This target is a LytTR family transcriptional regulator from Bacillota, possibly one domain of it.

Target sequence: MKIEIKIDETAKEPRLIIMTDRITDEVERITRLIGEIGEEPADGETGPPGESAPGFIAGFSEDRAVLLPTADIIRVYSSGGKVYAQTRGGEFTLRLRLYELESRLCGNGEGFVRISNSEIINLNQAESFDLSLAGTIMVMLKNGDAAYVSRRYVSKIKRVLGI

Starting binder, a nanobody numbered sequentially from its first residue: QVQLQESGGGLVQAGGSLKLSCTASGLVSSIRKMGWFRQIARKKREFVASILLAIGFTNYLDSVKGRFIISRDDAKNTLYLQMNSLKPEDTAVYYCAAATPSIKFHLRGGYNYWGQGTQVTVSS

Predicted complex (target, then binder):
């Protein structure tokens, strides 16, 4: 692999371009490593609270890999042996298991919360919680979709709400 | 049974900063969520920021995100709004609000208790 740095004075931010004839295992590994760098908090960050450097996760769509800002992710879910991220700009496959995504996304007040064995939602993308249903909590997302908290997770979500 | 009292409003130049305070009294243990709203003349009261008290999760109006910081001092039962990089369009009466438990829990709405408001004026 050859590495080249080009200076473009019109650039508003650094770009990483991988020139490849196909998305190989090597390309996927590099993309994941770059995504992990974006998830590390910067020491000495001085911006307003809530404006810290955004995290990123590598997302895949057929023959394309992109770094997804975690703030744009509405939910992450597993289906058919694959893991997906739903964003406003579309749906992407992730190359991480759901438990790895939980470890990476949840915990630091970032707003992600696991709601079932198969789903993590972003509270920044949630509108309301309906607790009137037996055995579940219905979450209305800002995009109009509903997500459902499985029975095992209801107590956790109640603790999140302070109920 | 919850009483909210705002303070810290005033006149400030564009680009300046101001910190609002809201002290809660009464049955404060029943509060689950607190927030700030503002009312610009002749408009509906607008959501500005909120905090879920159990986990400290914050939510912001897009136009203030990165400029305003909601926080709380649990020992004093006091909610704060640090307002930075103020613009003339931030001129409004700012209200503190609190919510108790509800079977349909809204992240930006559903507030039961309100303060009387404090005026913030941002000059050009």
């Amino acid at each position: 692999m050859k590495i080249e740095i080009k200076i473009d004075e019109t650039a508003k931010e650094p770009r990483l371009i991988i020139m490849t004839d196909r998305i190989t295992d090597e390309v996927e590994r590099i993309t994941r490593l770059i995504g992990e760098i974006g998830e590390e908090p910067a020491d000495g960050e001085t911006g307003p609270p809530g404006e810290s450097a955004p995290g990123f996760i590598a997302g895949f769509s057929e023959d394309r890999a992109v770094l997804l800002p975690t703030a744009d992710i509405i939910r992450v879910y597993s289906s058919g042996g694959k893991v997906y991220a739903q964003t406003r700009g579309g749906e992407f496959t992730l190359r991480l298991r759901l438990y790895e995504l939980e470890s990476r996304l949840c915990g630091n007040g970032e707003g992600f919360v696991r709601i079932s064995n198969s789903e993590i939602i972003n509270l920044n993308q949630a509108e309301s919680f309906d607790l009137s249903l037996a055995g579940t909590i219905m979450v209305m997302l800002k995009n109009g979709d509903a997500a459902y908290v499985s029975r095992r997770y209801v107590s956790k979500i109640k603790r999140v709400l302070g109920i | 049974q919850v009483q909210l009292q705002e303070s810290g409003g005033g006149l400030v130049q564009a680009g300046g900063s101001l910190k609002l305070s809201c002290t809660a009294s009464g049955l404060v243990s029943s509060i689950r969520k607190m927030g700030w709203f503002r009312q610009i003349a002749r408009k509906k009261r607008e959501f500005v920021a909120s905090i879920l008290l159990a986990i400290g999760f914050t939510n912001y109006l897009d136009s203030v995100k990165g400029r305003f910081i909601i926080s709380r001092d649990d020992a004093k039962n006091t909610l704060y709004l640090q307002m930075n990089s103020l613009k003339p369009e931030d001129t409004a009466v700012y209200y503190c609000a609190a919510a108790t438990p509800s079977i349909k829990f809204h992240l930006r709405g559903g507030y039961n208790y309100w303060g009387q408001g404090t005026q913030v004026t941002v000059s050009s």

The structures and outcomes here are computed, not measured: every effect reported rests on how a structure prediction model scores the interface.

## Step 1: N59Y + I103L

Two replacements are made together. Asn59, in the binder's second CDR loop, only grazes the target's Lys142. Ile103, in the third CDR loop, pairs backbone to backbone with the target's Leu131 and lays its side chain against Leu131 and Ser132.

Scored against the starting design, the N59Y + I103L variant is judged the better predicted binder, and both replacements are carried forward. Tyr59 now lightly touches Leu123 and Asn124, while Leu103 keeps every contact Ile103 had. The two changes arrive together, so neither can be credited alone.

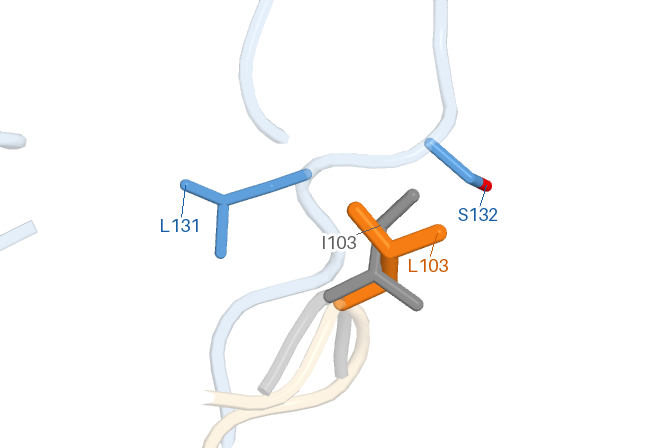
Close-up of I103L, with the old side chain in gray, the new one in orange, and target residues Leu131 and Ser132 in blue. These views use one predicted model apiece and draw its polar contacts as dashes; a bond that most other predictions lack is treated as absent in the text.

## Step 2: Y59T + H106Y

Tyr59 lightly touches the target's Leu123 and Asn124. His106, in the third CDR loop, rests against Ser128. Both are replaced at once.

The Y59T + H106Y variant is classed as strongly affinity-reducing in the prediction, and the best design so far stands. The model finds no reliable placement for this binder, so no new contacts can be read. Nor can the loss be assigned to one replacement.

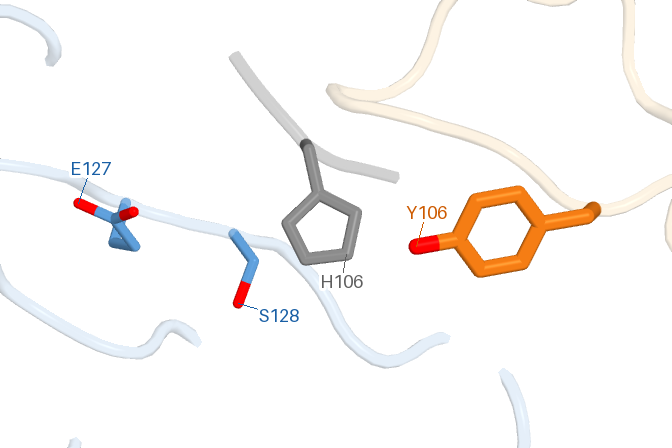
Close-up of H106Y, laid onto the earlier design's pose, with target residues Glu127 and Ser128.

## Step 3: T58R

Thr58 sits beside Tyr59 in the second CDR loop and makes no lasting contact with the target.

Against the best design so far, the T58R variant wins on predicted affinity, and Arg58 is carried forward. Arg58 itself only brushes Asn124. Elsewhere, the binder's Lys104 now forms a salt bridge with the target's Asp130, a pairing of opposite charges that may contribute to the gain. The contacts of Arg58 alone do not explain it.

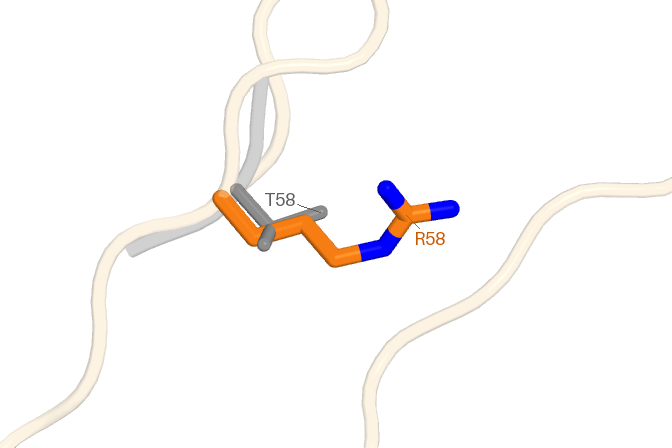
Close-up of T58R, where no target residue is close enough to be drawn.

## Step 4: R32Y

Arg32, in the first CDR loop, uses its side chain to hydrogen-bond to the backbone of the target's Gly162, and it also rests against that glycine.

With R32Y, the binder's predicted hold on the target becomes much looser, so Arg32 stays. Tyr32 turns to Ile163 instead, joined there by Pro101, and Tyr59 gains a hydrogen bond to Lys142. Leu103 loses its contact with Ser132, and Leu107 loses its contact with Glu127. A likely reason is that a bulky aromatic ring suits this spot poorly.

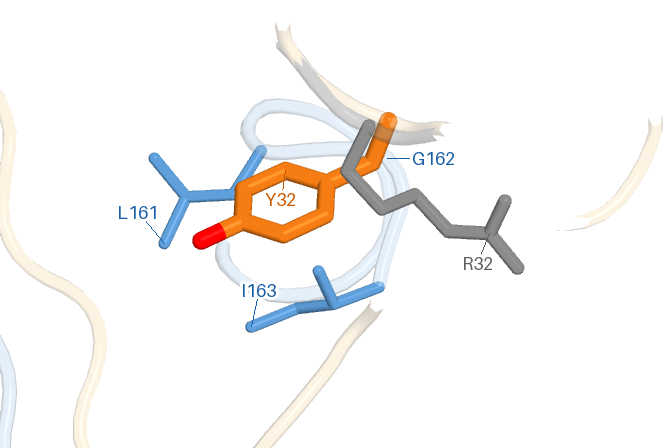
Close-up of R32Y, with target residues Leu161, Gly162 and Ile163.

## Step 5: F57P

Phe57, in the second CDR loop, lays its aromatic ring against the target's Gly111, Leu123 and Asn124.

For F57P, the model expects binding to fall sharply, and Phe57 is kept. The binder's placement is no longer predicted with confidence, so its contacts cannot be described. Proline is smaller and has no aromatic ring, which probably leaves this patch poorly covered.

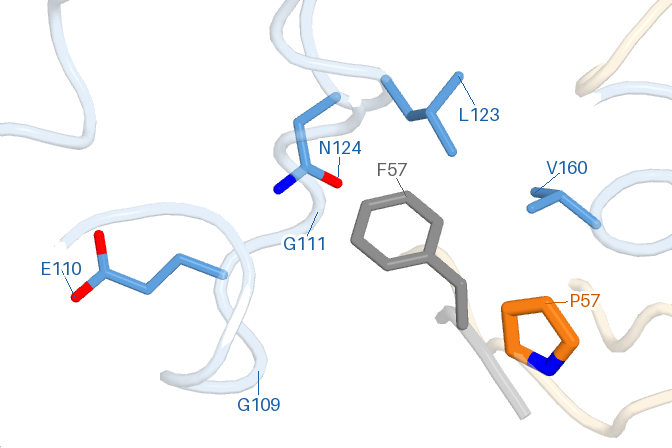
Close-up of F57P, with target residues Gly109, Glu110, Gly111, Leu123, Asn124 and Val160.

## Step 6: L52W

Leu52, also in the second CDR loop, makes slight contact with the target's Val160.

Versus the best design so far, the L52W variant is probably an equally good binder. It brings no clear gain, so Leu52 stays. Trp52 reaches Leu123, Phe129, Val160 and Leu161, and Tyr59 gains a hydrogen bond to Lys142. In exchange, Lys104 loses both its contact and its salt bridge with Asp130, and Phe105 leaves Ile163. The larger nonpolar surface is perhaps offset by these losses.

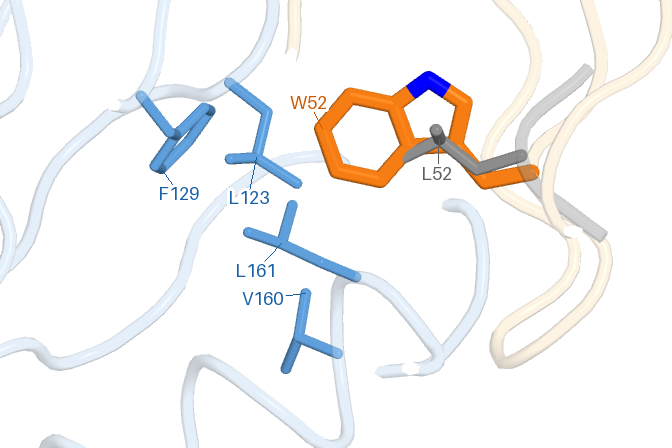
Close-up of L52W, with target residues Leu123, Phe129, Val160 and Leu161.

## Step 7: L107H + R108Q

These neighbors lie in the third CDR loop. Leu107 contacts the target's Ala126, Glu127 and Phe129, and its backbone pairs with that of Glu127. Arg108 hydrogen-bonds through its side chain to the backbone of Ala126 and forms a salt bridge with Glu127, although it also lies against Lys142, which has the same charge.

The L107H + R108Q variant is judged a far worse binder in the prediction, and neither replacement is kept. No dependable pose emerges. The pair trades a nonpolar side chain for a polar one and removes a positive charge, but the result does not show which matters more.

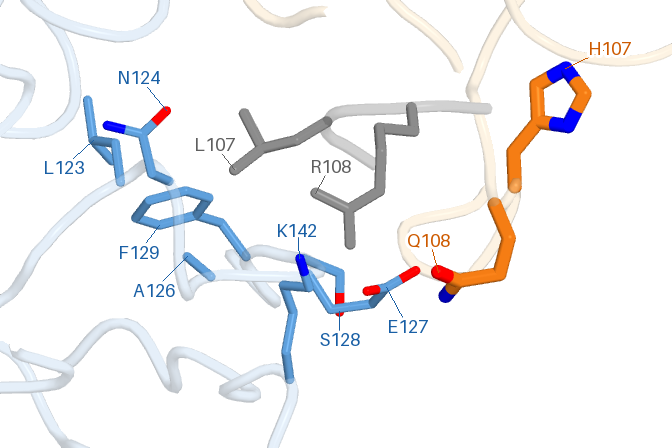
Close-up of L107H + R108Q, laid onto the earlier design's pose, with target residues Leu123, Asn124, Ala126, Glu127, Ser128, Phe129 and Lys142.

## Step 8: A54V + L103M

Ala54, in the second CDR loop, skims the target's Arg159, Val160, Leu161 and Gly162. Leu103 contacts Leu131 and Ser132 and pairs with the backbone of Leu131.

The A54V + L103M variant is classed as affinity-reducing by the prediction, and both original residues stay. Val54 settles against Gly162. Met103 keeps the backbone pairing and its contact with Leu131 but loses Ser132, and the salt bridge between Lys104 and Asp130 disappears. The two replacements cannot be separated here.

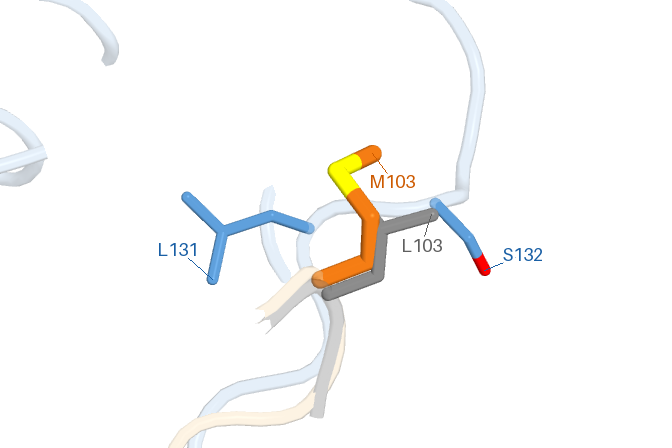
Close-up of L103M, with target residues Leu131 and Ser132.

## Step 9: L103F + L107I

Leu103 again makes its contacts with the target's Leu131 and Ser132, while Leu107 touches Ala126, Glu127 and Phe129. Both also pair through their backbones, with Leu131 and Glu127 respectively.

Against the best design so far, the L103F + L107I variant loses heavily on predicted affinity, so neither replacement is kept. Ile107 preserves all the contacts of Leu107. Phe103 keeps only the backbone pairing, and Lys104 loses its salt bridge with Asp130. Framework residue Ile69 gains a contact with Pro49. The contacts point toward position 103, but the pair alone cannot settle it.

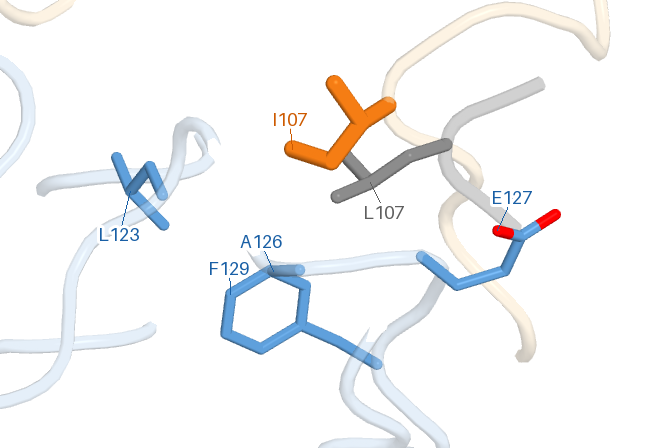
Close-up of L107I, with target residues Leu123, Ala126, Glu127 and Phe129.

## Step 10: R32G

Arg32 is replaced again, with its side-chain hydrogen bond to the backbone of the target's Gly162 at stake.

With R32G, the predicted hold on the target is neither tighter nor looser, and Arg32 remains. Gly32 has no side chain to make that bond and only grazes Leu161, while Pro101 gains contact with Ile163. The hydrogen bond of Arg32 therefore seems to add little overall.

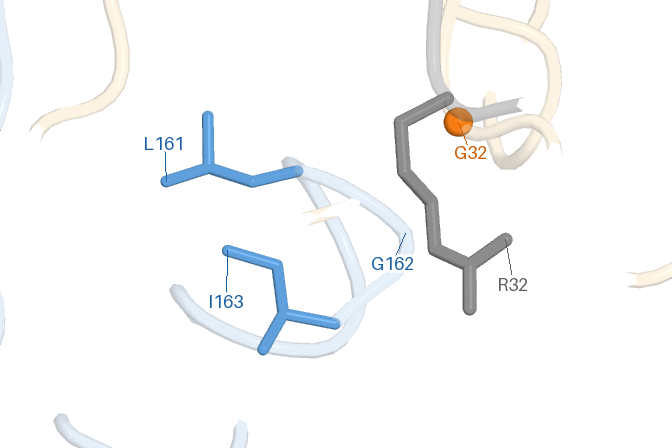
Close-up of R32G, with target residues Leu161, Gly162 and Ile163.

## Step 11: L103G

This replacement removes the side chain of Leu103, which lies against the target's Leu131 and Ser132.

For L103G, the model expects binding to fall steeply, and Leu103 stays. Gly103 retains the backbone pairing with Leu131 but nothing more. Arg32 gains contact with Ile163 and Lys104 with Ser128, while the salt bridge from Lys104 to Asp130 and the contact of Phe105 with Ile163 are lost. The backbone pairing is apparently not enough without a nonpolar side chain.

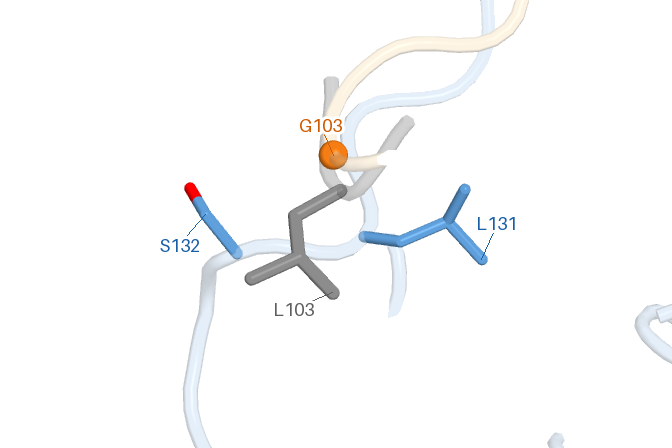
Close-up of L103G, with target residues Leu131 and Ser132.

## Step 12: L103F

Phe103 is now tried on its own, in place of a leucine that touches the target's Leu131 and Ser132.

Versus the best design so far, the L103F variant is probably the weaker binder, and Leu103 is kept. Phe103 holds on to Leu131, including the backbone pairing, but loses Ser132. Arg58 gains Pro49 and Gly50, and Ile69 gains Pro48, yet the Lys104 salt bridge and the contact of Phe105 with Ile163 are gone. The aromatic ring may be too large here. The predicted loss is smaller than for L103F + L107I, so Phe103 accounts for at least part of that earlier result.

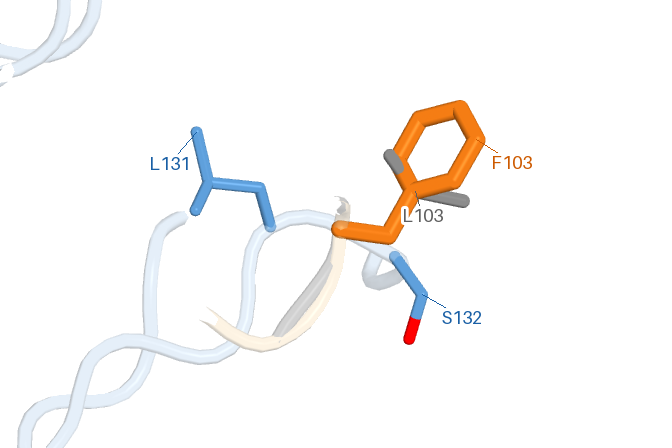
Close-up of L103F, with target residues Leu131 and Ser132.

## Step 13: R32N

Arg32 still hydrogen-bonds to the backbone of the target's Gly162 and rests against that residue.

The R32N variant is judged a far better binder in the prediction, and Asn32 is carried forward. Its side chain hydrogen-bonds to the backbone of Leu161 and stays against Gly162. Arg108 also gains a hydrogen bond to the backbone of Asn124, although Leu103 loses Ser132 and Leu107 loses Glu127. A small, polar, uncharged side chain seems to suit this spot.

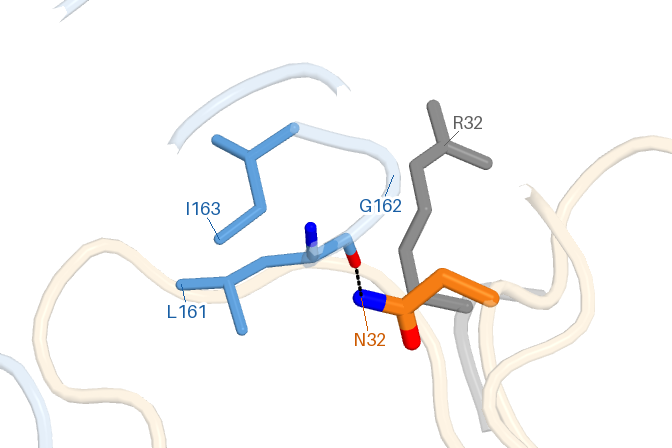
Close-up of R32N, with target residues Leu161, Gly162 and Ile163.

## Step 14: A54H

Ala54 makes slight contact with the target's Arg159, Val160 and Gly162.

The A54H variant is classed as affinity-neutral in the prediction, so Ala54 remains. His54 rests more firmly against Arg159, but this added contact brings no predicted benefit, and the contacts do not show why.

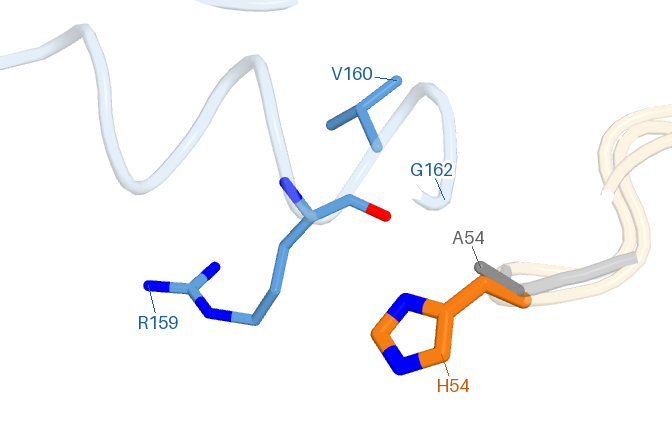
Close-up of A54H, with target residues Arg159, Val160 and Gly162.

## Step 15: N32F + A54Q

Asn32 hydrogen-bonds to the backbone of the target's Leu161 and touches Gly162. Ala54 skims Arg159, Val160 and Gly162.

Against the best design so far, the N32F + A54Q variant loses badly on predicted affinity, and neither replacement is kept. Phe32 moves to Ile163 and cannot make the side-chain hydrogen bond, while Gln54 lies against Gly162. Phe57 gains Glu110, and Phe105 exchanges Leu161 for Leu131. The result matches the poor showing of aromatic Tyr32, though the share due to Gln54 is unknown.

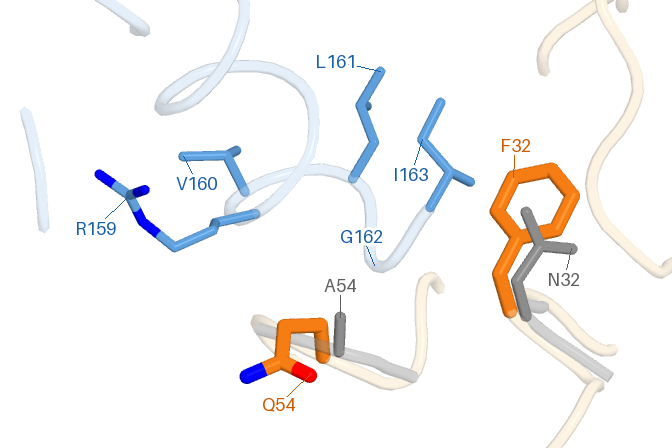
Close-up of N32F + A54Q, with target residues Arg159, Val160, Leu161, Gly162 and Ile163.

## Step 16: L103G

Glycine is tried again at position 103, this time alongside Asn32. Here Leu103 contacts the target's Leu131 and pairs with its backbone.

With L103G, the predicted hold on the target is much looser, and Leu103 stays. Only the backbone pairing survives at this position. Phe57 gains Glu110, but Lys104 loses Asp130 entirely and Phe105 loses Ile163. As before, the missing nonpolar side chain is the likely cause.

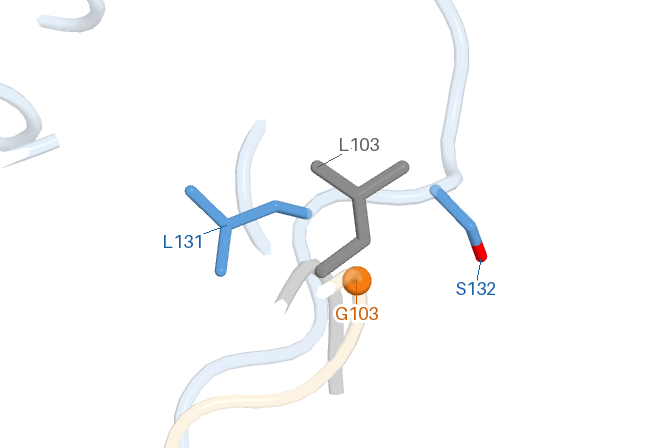
Close-up of L103G in the design carrying Asn32, with target residues Leu131 and Ser132.

## Step 17: R108L

The side chain of Arg108 hydrogen-bonds to the backbones of the target's Asn124 and Ala126, despite the like charge of Lys142 nearby.

For R108L, the model expects binding to fall, and Arg108 is kept. Leu108 makes no lasting contact with the target. Tyr59 gains contact with Asn124 and a hydrogen bond to Lys142, which evidently does not compensate. A nonpolar side chain cannot replace the lost hydrogen bonds, and this probably outweighs any relief from the like charge.

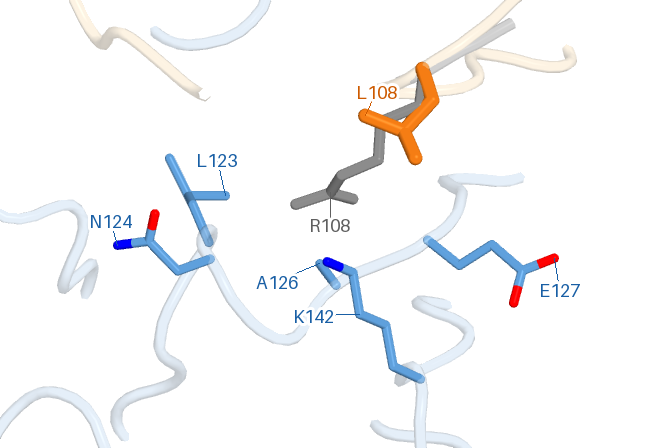
Close-up of R108L, with target residues Leu123, Asn124, Ala126, Glu127 and Lys142.

## The best design

The best design overall is the one from step 13, which carries R32N, T58R, N59Y and I103L. It is predicted to bind far more strongly than the starting design. In its modelled complex, Arg58 touches the target's Pro48 and forms a salt bridge with Glu51.

Final binder sequence: QVQLQESGGGLVQAGGSLKLSCTASGLVSSINKMGWFRQIARKKREFVASILLAIGFRYYLDSVKGRFIISRDDAKNTLYLQMNSLKPEDTAVYYCAAATPSLKFHLRGGYNYWGQGTQVTVSS

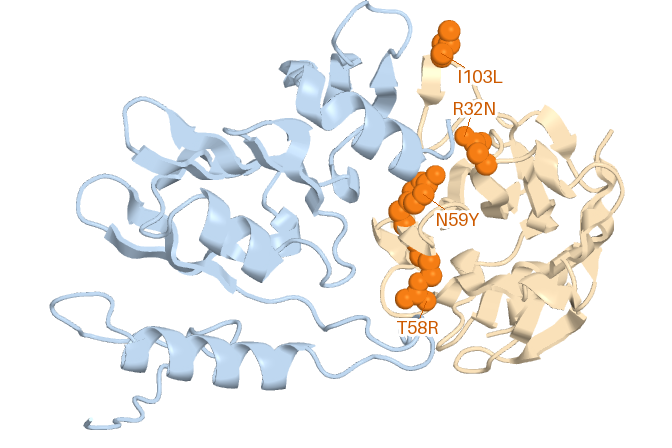
The whole final complex, with the target in pale blue, the binder in pale orange, and the side chains that differ from the start as orange spheres.

## What this target wants from a binder

The predictions favor a small, polar, uncharged side chain at position 32, beside the target's Leu161 and Gly162. Asparagine does best there, arginine and glycine are about level, and tyrosine does badly alone, as does phenylalanine alongside A54Q.

At position 103, they favor leucine against Leu131. Glycine and phenylalanine both weaken predicted binding on their own. Methionine was tried only with A54V, and the gain from isoleucine to leucine came with N59Y, so both comparisons remain open.

Position 108 favors arginine, whose hydrogen bonds appear to matter more than the nearby Lys142. Position 58 also favors arginine, which can reach Glu51. At position 57, an aromatic ring covers Gly111, Leu123 and Asn124, and proline is best avoided.

Leu107 and His106 make contacts worth preserving, but their replacements were tested only in pairs. Phe105 and Lys104 also reach the target, at its nonpolar Leu161 and Ile163 and its acidic Asp130, though neither was replaced. Positions 52 and 54 seem more forgiving: tryptophan and histidine, respectively, add contacts there without improving the prediction. More contact is not, by itself, a sign of a better binder.